Q: The target is the RNA polymerase sigma factor 70 region 4 type 2 domain-containing protein, with this sequence: MDNCRLQARDWLSRSTRKEFEAIIQEAKLTPRQMEIIELKFIHDLKNYQIAMRIDTSVQTVERDLRQAYNSVKRVLKAVT

The starting binder is a nanobody, numbered sequentially along its chain: EVQLVESGGGVVQPGGSLRLSCAASGFTLIFGAVYWYRQAAGIERELIARISTGGRTKYVDSVKGRFTISRDNSENTMYLQMNSLRAEDTGLYYCAKEDYGRGGPPILIWGQGTLVTVSS

The two are predicted to dock like this:
Amino acid sequence: MDNCRLQARDWLSRSTRKEFEAIIQEAKLTPRQMEIIELKFIHDLKNYQIAMRIDTSVQTVERDLRQAYNSVKRVLKAVT
Amino acid sequence: EVQLVESGGGVVQPGGSLRLSCAASGFTLIFGAVYWYRQAAGIERELIARISTGGRTKYVDSVKGRFTISRDNSENTMYLQMNSLRAEDTGLYYCAKEDYGRGGPPILIWGQGTLVTVSS
């Protein structure tokens, strides 16, 4: 089973700090996506808490997460 | 070993400008809020500017409109642009960054400071 078949969310949750930072840096996320990823995976916030923290809607947080996961998935697939 | 090094301080006339830099080594600046503090002689270190991972900024009232904090993750550096400087801006300027493990409490990594003197 190769690494590109893992869901990006699961990989981000289980990665070491070094792996996490390296992959996120390669994913070239937008600044808002970077902050959302930080709040979710480093600070363990739920999506509604993230939306409140950065003054946006839950729907925006969810969309940005989907886009971030797609970018991470592409990077993970490329390194296998 | 993680390290923050400030630079760009100096002597400037009132109304002048300076740009402070804070270079990180031993870690990346991609996550964690970044701060500028200042300390005038005889008083406690004061937070003056904060920038989040996503680029959202906050300033104390005394520097709003005059100072701009920014970060450049590709250069592993953050900045403080200081315009319209006043005598009361004189002090030692420190950068600080949140550093934390996943799920752990954050700690601050501090620079050593760079001196800004605003004198006529």
């Amino acid at each position: 089973m190769d690494n590109c078949r893992l869901q990006a969310r699961d990989w981000l949750s289980r990665s070491t700090r070094k792996e996490f930072e390296a992959i996120i840096q390669e994913a070239k996320l937008t600044p808002r996506q970077m902050e959302i990823i930080e709040l979710k995976f480093i600070h363990d916030l739920k999506n509604y808490q993230i939306a409140m923290r950065i003054d946006t809607s839950v729907q925006t947080v969810e969309r940005d997460l989907r886009q971030a996961y797609n970018s991470v998935k592409r990077v993970l697939k490329a390194v296998t | 070993e993680v390290q923050l090094v400030e630079s760009g301080g100096g002597v400037v006339q009132p109304g002048g400008s300076l740009r402070l830099s804070c270079a990180a080594s031993g870690f990346t600046l991609i996550f964690g809020a970044v701060y500028w503090y200042r300390q005038a002689a005889g008083i406690e270190r004061e937070l003056i500017a904060r920038i989040s991972t996503g680029g959202r900024t906050k300033y104390v009232d005394s520097v709003k409109g005059r100072f701009t904090i920014s970060r450049d993750n590709s250069e592993n550096t953050m900045y403080l642009q200081m315009n319209s400087l006043r005598a009361e801006d004189t002090g030692l300027y420190y950068c600080a960054k949140e550093d934390y493990g996943r799920g752990g409490p954050p700690i601050l990594i501090w620079g050593q400071g760079t001196l800004v003197t605003v004198s006529s």

A: All structures and outcomes here are computed rather than measured, with each effect judged by comparing predicted interfaces.

Q: What happens when the binder takes F to N at position 31 and D to S at position 99?

A: The mutant is predicted to bind far worse. In the parent, F31 in CDR1 lies against target F20, E21, I24, M34, I37, E38 and I42, while D99 in CDR3 forms a salt bridge with target R17. The mutant cannot be placed reliably. Losing either the hydrophobic ring or the charge could be responsible, and the starting design remains the parent.

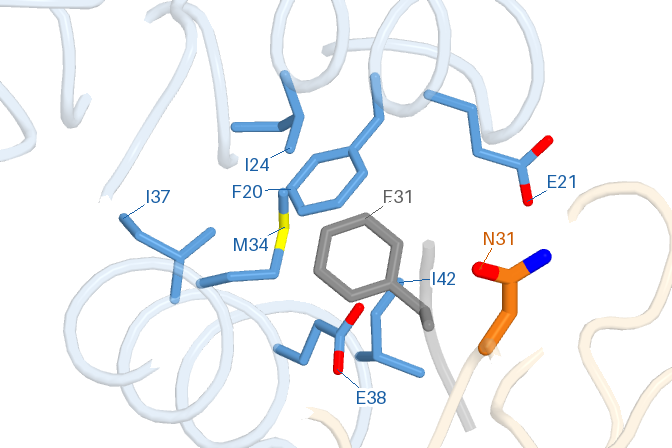
F to N at position 31, with the old side chain gray, the new one orange and target residues, including F20, I24 and M34, blue. Only one of the repeated predictions is pictured each time, with dashes for its possible hydrogen bonds; the text goes by what most predictions agree on, which may be fewer bonds.

Q: What about R to D at position 56 with R to Q at position 102?

A: That is a predicted loss, so neither is kept. Binder R56 in CDR2 pairs with target E35, and binder R102 in CDR3 hydrogen-bonds to the target backbone at L12, S13 and S15. The new contacts are uncertain, but aspartate could repel E35, and glutamine offers fewer hydrogen-bond donors than arginine.

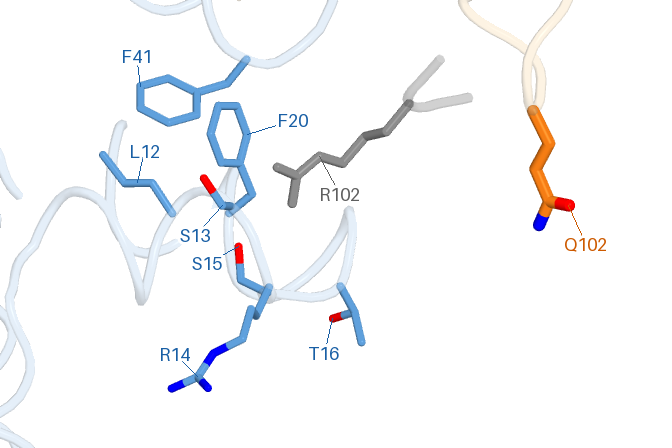
R to Q at position 102, laid onto the parent's pose near target L12, S13, S15 and F41.

Q: How does T to S at position 28 fare?

A: It is predicted to be tolerated, with no gain, so the parent stays. This CDR1 threonine hydrogen-bonds to target E21, whereas serine only grazes it. That suggests the bond contributes little.

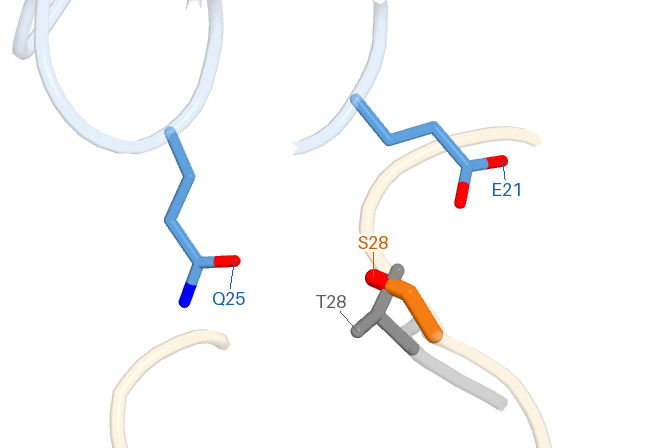
T to S at position 28, with target E21 and Q25.

Q: And D to E at position 99?

A: Predicted binding is about the same, and the parent keeps D99. The longer glutamate preserves the salt bridge to target R17 but also brings its negative charge near target E21, so the extra reach seems to offer no net benefit.

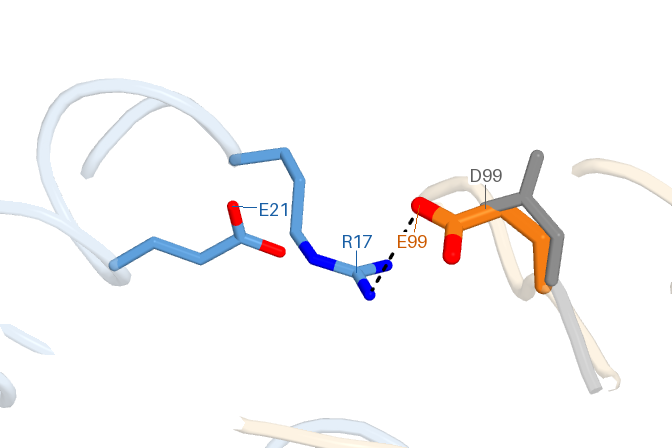
D to E at position 99, with target R17 and E21.

Q: What comes of S to R at position 52 with Y to F at position 100?

A: The pair is predicted to be damaging and is dropped. Binder S52 in CDR2 hydrogen-bonds to target E35. Binder Y100 in CDR3 rests against target I42 and H43, with a backbone hydrogen bond to R17. The mutant has no dependable placement. Arginine may be too bulky despite complementing the charge of E35, but the missing tyrosine hydroxyl could also matter.

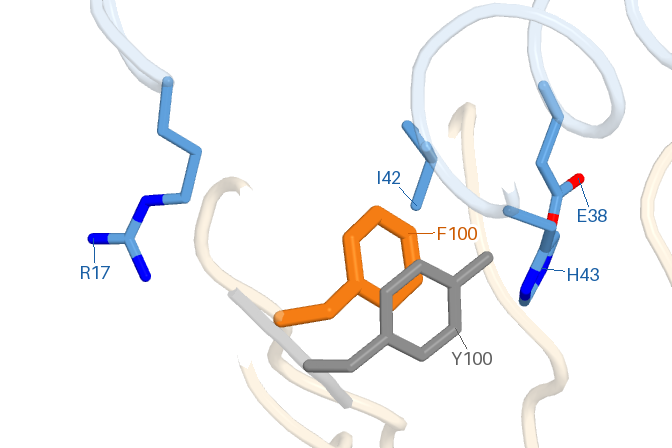
Y to F at position 100, with target R17, E38, I42 and H43.

Q: What does F to L at position 31 do?

A: It leaves predicted binding essentially level, and the parent stands. Leucine retains only target F20 and E38 from the ring's broad patch. Binder I30 gains contact with target I24, while the hydrogen bonds from binder T28 to target E21 and binder G32 to target E38 disappear, as does binder T53's packing against E38. A smaller hydrophobic side chain apparently suffices.

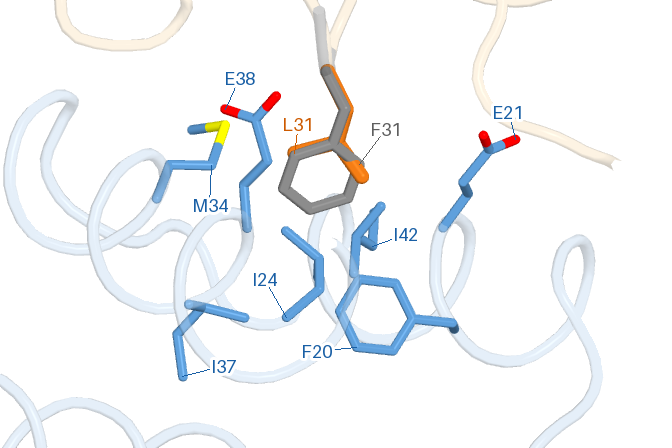
F to L at position 31, among target residues including F20, I24 and E38.

Q: Suppose G to Y at position 32, G to K at position 54 and Y to F at position 100 come together?

A: The predicted loss is large, and none is retained. Binder G32 in CDR1, G54 in CDR2 and Y100 make backbone hydrogen bonds to target E38, E35 and R17, respectively. The mutant's arrangement is unresolved. Large side chains might crowd the places where glycine approaches the target, though this combination cannot single out a cause.

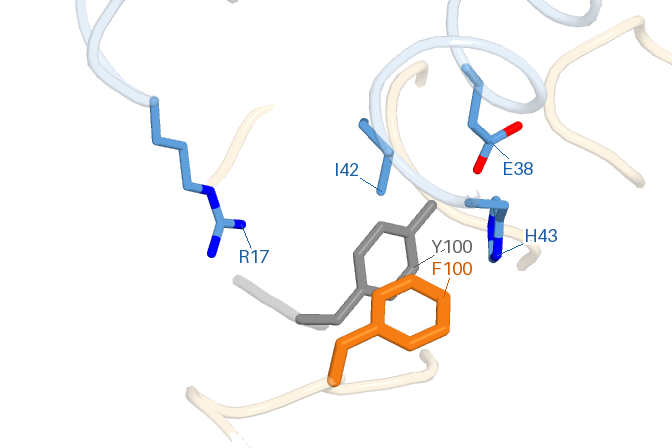
Y to F at position 100, overlaid on the parent's pose beside target R17, I42 and H43.

Q: What about F to N at position 31 alone?

A: It is predicted to be very damaging, so the parent is unchanged. No trustworthy interface emerges to replace the ring's contacts around target F20, I24 and M34. Since leucine is tolerated and the similarly sized asparagine is not, the likely problem is putting a polar amide into a largely hydrophobic patch.

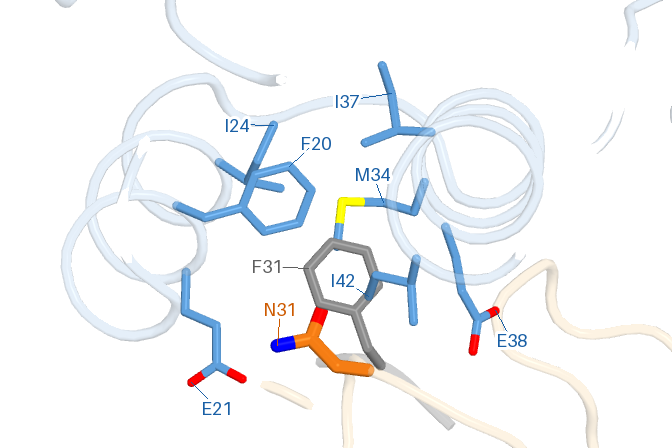
F to N at position 31, laid onto the parent's pose near target F20, I24, M34 and I42.

Q: And T to A at position 57?

A: Neither gain nor loss is predicted, and T57 stays. Neither residue makes a steady target contact from this CDR2 position, which fits the neutral result.

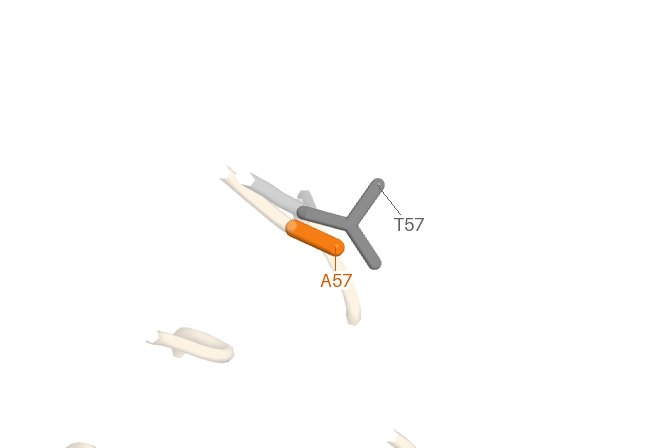
T to A at position 57, with no target residue near enough to draw.

Q: How does G to K at position 54 fare by itself?

A: This mutant is predicted to bind far worse and is set aside. The parent's glycine hydrogen-bonds through its backbone to target E35, while the lysine's contacts cannot be assigned. A positive charge might seem suited to E35, but the loop probably depends on glycine's small size or unusual backbone freedom.

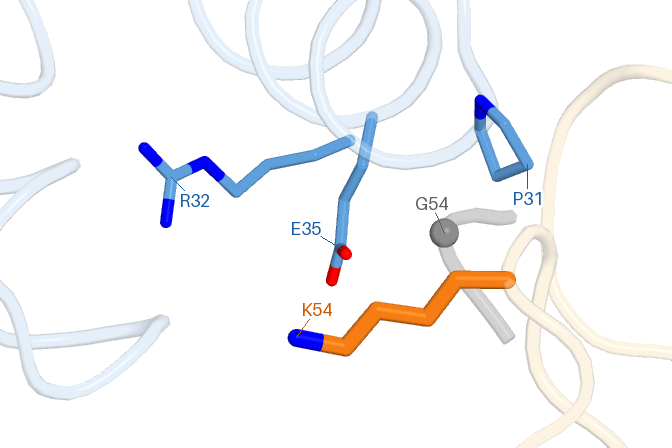
G to K at position 54, with target P31, R32 and E35.

Q: What follows from I to L at position 30 with G to H at position 32?

A: A large predicted loss follows, leaving the parent in place. Binder I30 in CDR1 nestles against target E21, Q25 and M34, and binder G32 makes its backbone bond to target E38. How the mutant sits is unclear. Histidine may crowd that bond, or leucine's different branching may fit poorly.

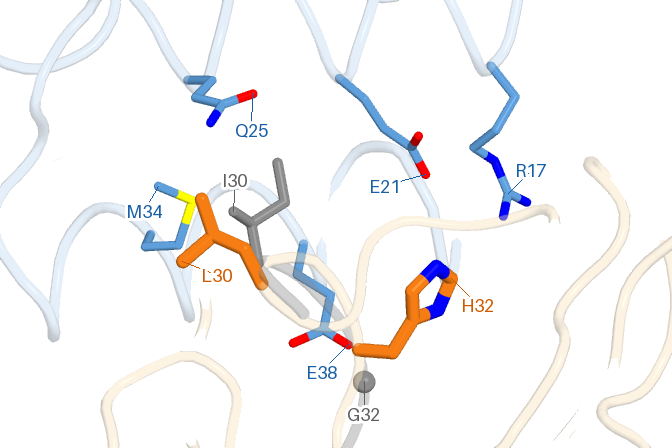
I to L at position 30 and G to H at position 32, with target E21, Q25, M34 and E38.

Q: What about S to T at position 52?

A: It is predicted to bind better and becomes the parent. Threonine keeps serine's hydrogen bond to target E35, while neighboring binder T53 loses its packing against target E38. These contacts do not explain the gain, although the added methyl group might steady the loop.

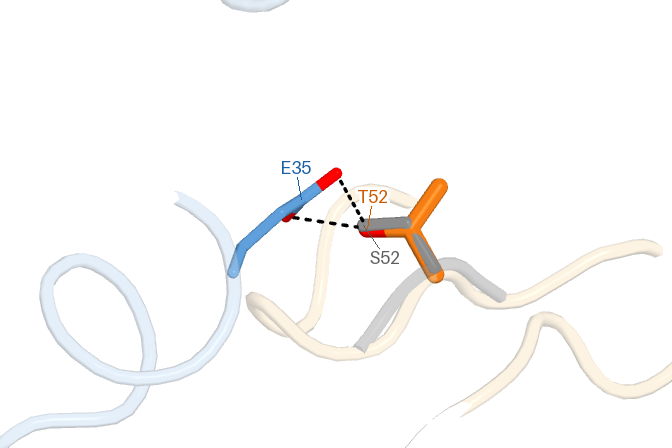
S to T at position 52, with target E35.

Q: On that parent, what does G to R at position 54 do?

A: It brings a predicted loss and is not kept. The complex is too uncertain to tell whether the backbone bond to target E35 survives. As with lysine, a long side chain seems ill suited to the space or loop shape that glycine fits.

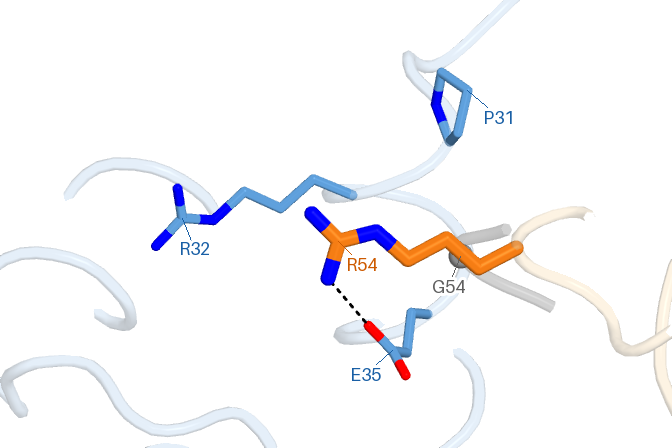
G to R at position 54, with target P31, R32 and E35.

Q: And T to K at position 28, G to N at position 54 and D to Q at position 99?

A: Together they are predicted to be highly damaging, so the parent holds. The original residues hydrogen-bond to target E21 and E35 and form a salt bridge with target R17, respectively. Their replacements cannot be located with confidence. The result is consistent with a need for glycine at 54, but the other changes may contribute.

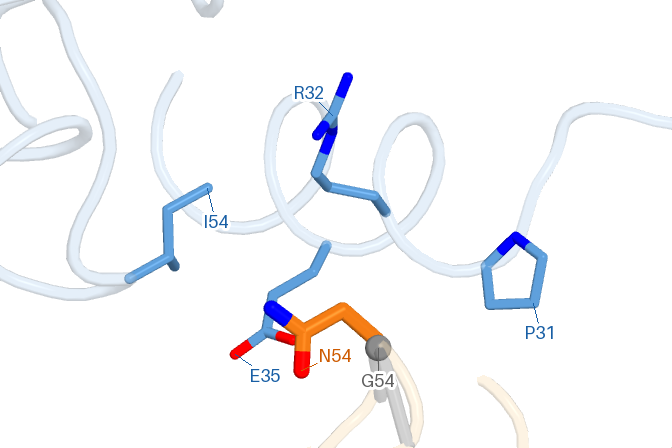
G to N at position 54, overlaid on the parent's pose with target P31, R32, E35 and I54.

Q: What happens with G to L at position 55?

A: The change is predicted to be advantageous and is carried forward. This CDR2 glycine only brushes target E35, whereas leucine lies against target P31. Proline's ring offers a nonpolar surface, and covering it plausibly accounts for the gain.

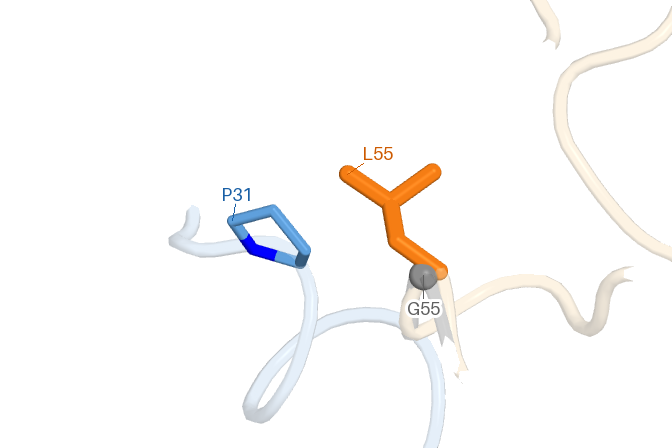
G to L at position 55, with target P31.

Q: How about F to L at position 31 with Y to K at position 100?

A: This is a predicted gain, and both enter the parent. Binder L31 keeps target F20, I24 and E38 but gives up E21, M34 and I42. Binder K100 preserves the backbone bond to target R17 and the contact with I42, and adds H43, perhaps using its long hydrocarbon stem. Elsewhere, binder R102 gains a hydrogen bond to the backbone of target F41 and contact with I42, while binder D99 loses its salt bridge to R17. Leucine alone is neutral in the starting design, which hints at a role for lysine, but the parents differ and the credit belongs to the pair.

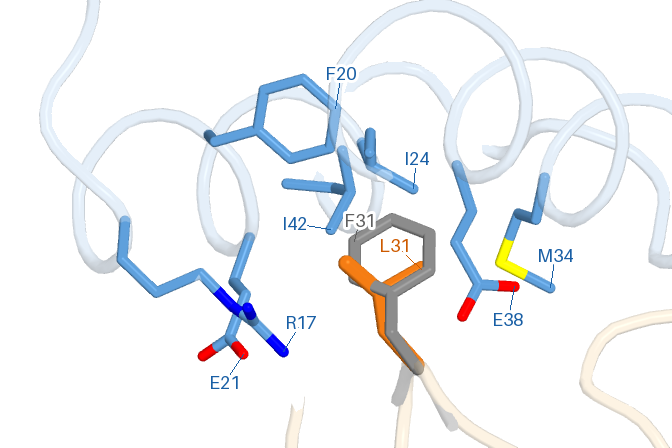
F to L at position 31, with target residues including F20, I24, E38 and I42.

Q: What about L to I at position 29, V to L at position 34 and G to F at position 101?

A: The mutant is predicted to bind better and takes over as parent. Binder positions 29 and 34 in CDR1 make no steady target contact before or after. In CDR3, G101 scarcely reaches target I42, whereas F101 meets target T16, R17, F20 and I42.

Binder D99 regains its salt bridge to target R17, binder T28 settles against target E21, and binder R102 trades its hydrogen bond to target F41 for packing. Binder K100 loses its backbone bond to R17, and binder E98 no longer sits near the like charge of target E38. The new aromatic contact is an appealing explanation, but no mutant isolates it.

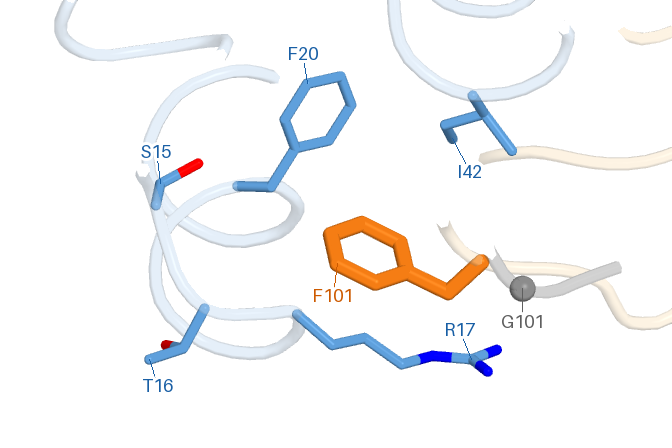
G to F at position 101, with target T16, R17, F20 and I42.

Q: What does G to Y at position 32 do alone?

A: It is predicted to bind worse, so G32 stays. Tyrosine hydrogen-bonds to target R17 and E21 in place of glycine's backbone bond to target E38. Binder L31 gains packing against target E21, I24 and I42, while binder R102 loses its packing against target F41. The added contacts apparently fail to compensate for disturbing the close fit that glycine allows.

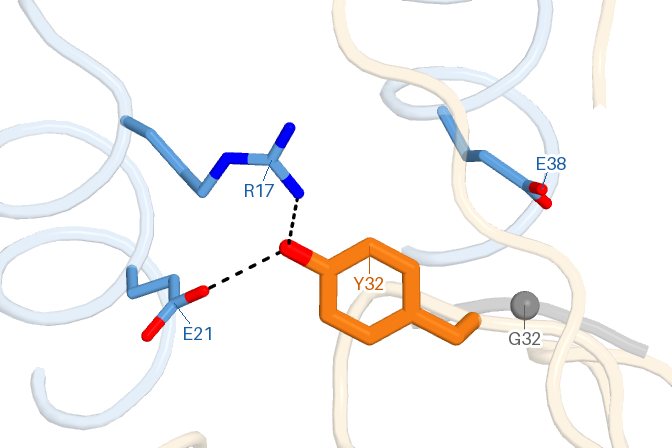
G to Y at position 32, with target R17, E21 and E38.

Q: Which design is best overall?

A: The current parent is, and it is predicted to bind far better than the start, with a confidently modelled interface. Its new residues are I29, L31, L34, T52, L55, K100 and F101, giving this sequence: EVQLVESGGGVVQPGGSLRLSCAASGFTIILGALYWYRQAAGIERELIARITTGLRTKYVDSVKGRFTISRDNSENTMYLQMNSLRAEDTGLYYCAKEDKFRGGPPILIWGQGTLVTVSS

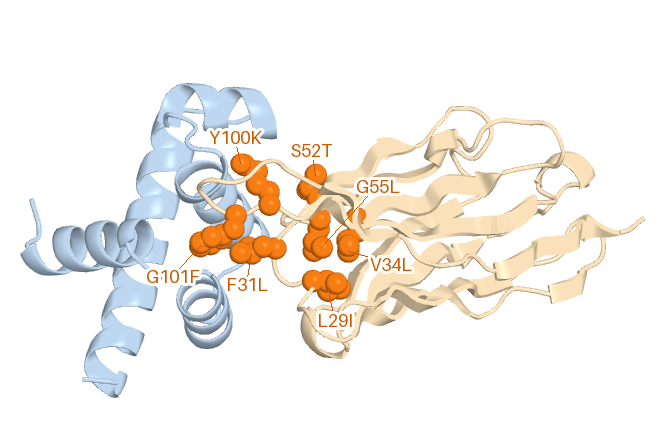
The whole final complex, with the target pale blue, the binder pale orange and side chains that differ from the start as orange spheres.

Q: What does this target want from a binder?

A: The predictions favor hydrophobic side chains over the target's nonpolar surfaces: binder I30 against target I24 and M34, binder L31 against target F20, binder L55 against target P31, and binder F101 against target F20 and I42. The evidence for F101 comes only from a combination.

They also favor polar partners around those patches. Target E35 takes a small hydroxyl side chain at binder position 52, preferably threonine, along with the backbone of binder G54 and the charge of binder R56. Target E38 takes hydrogen bonds from binder G32 and T53. In CDR3, an acid at 99 pairs with target R17, K100 lies along target I42 and H43, and R102 reaches the target backbone at L12, S13 and S15.

Binder positions 28 and 57 appear to tolerate modest changes. The predictions argue against a polar residue such as asparagine at 31, against replacing both arginines at 56 and 102, and against bulky replacements for the glycines at 32 and 54, even when these offer a complementary charge or new hydrogen bonds.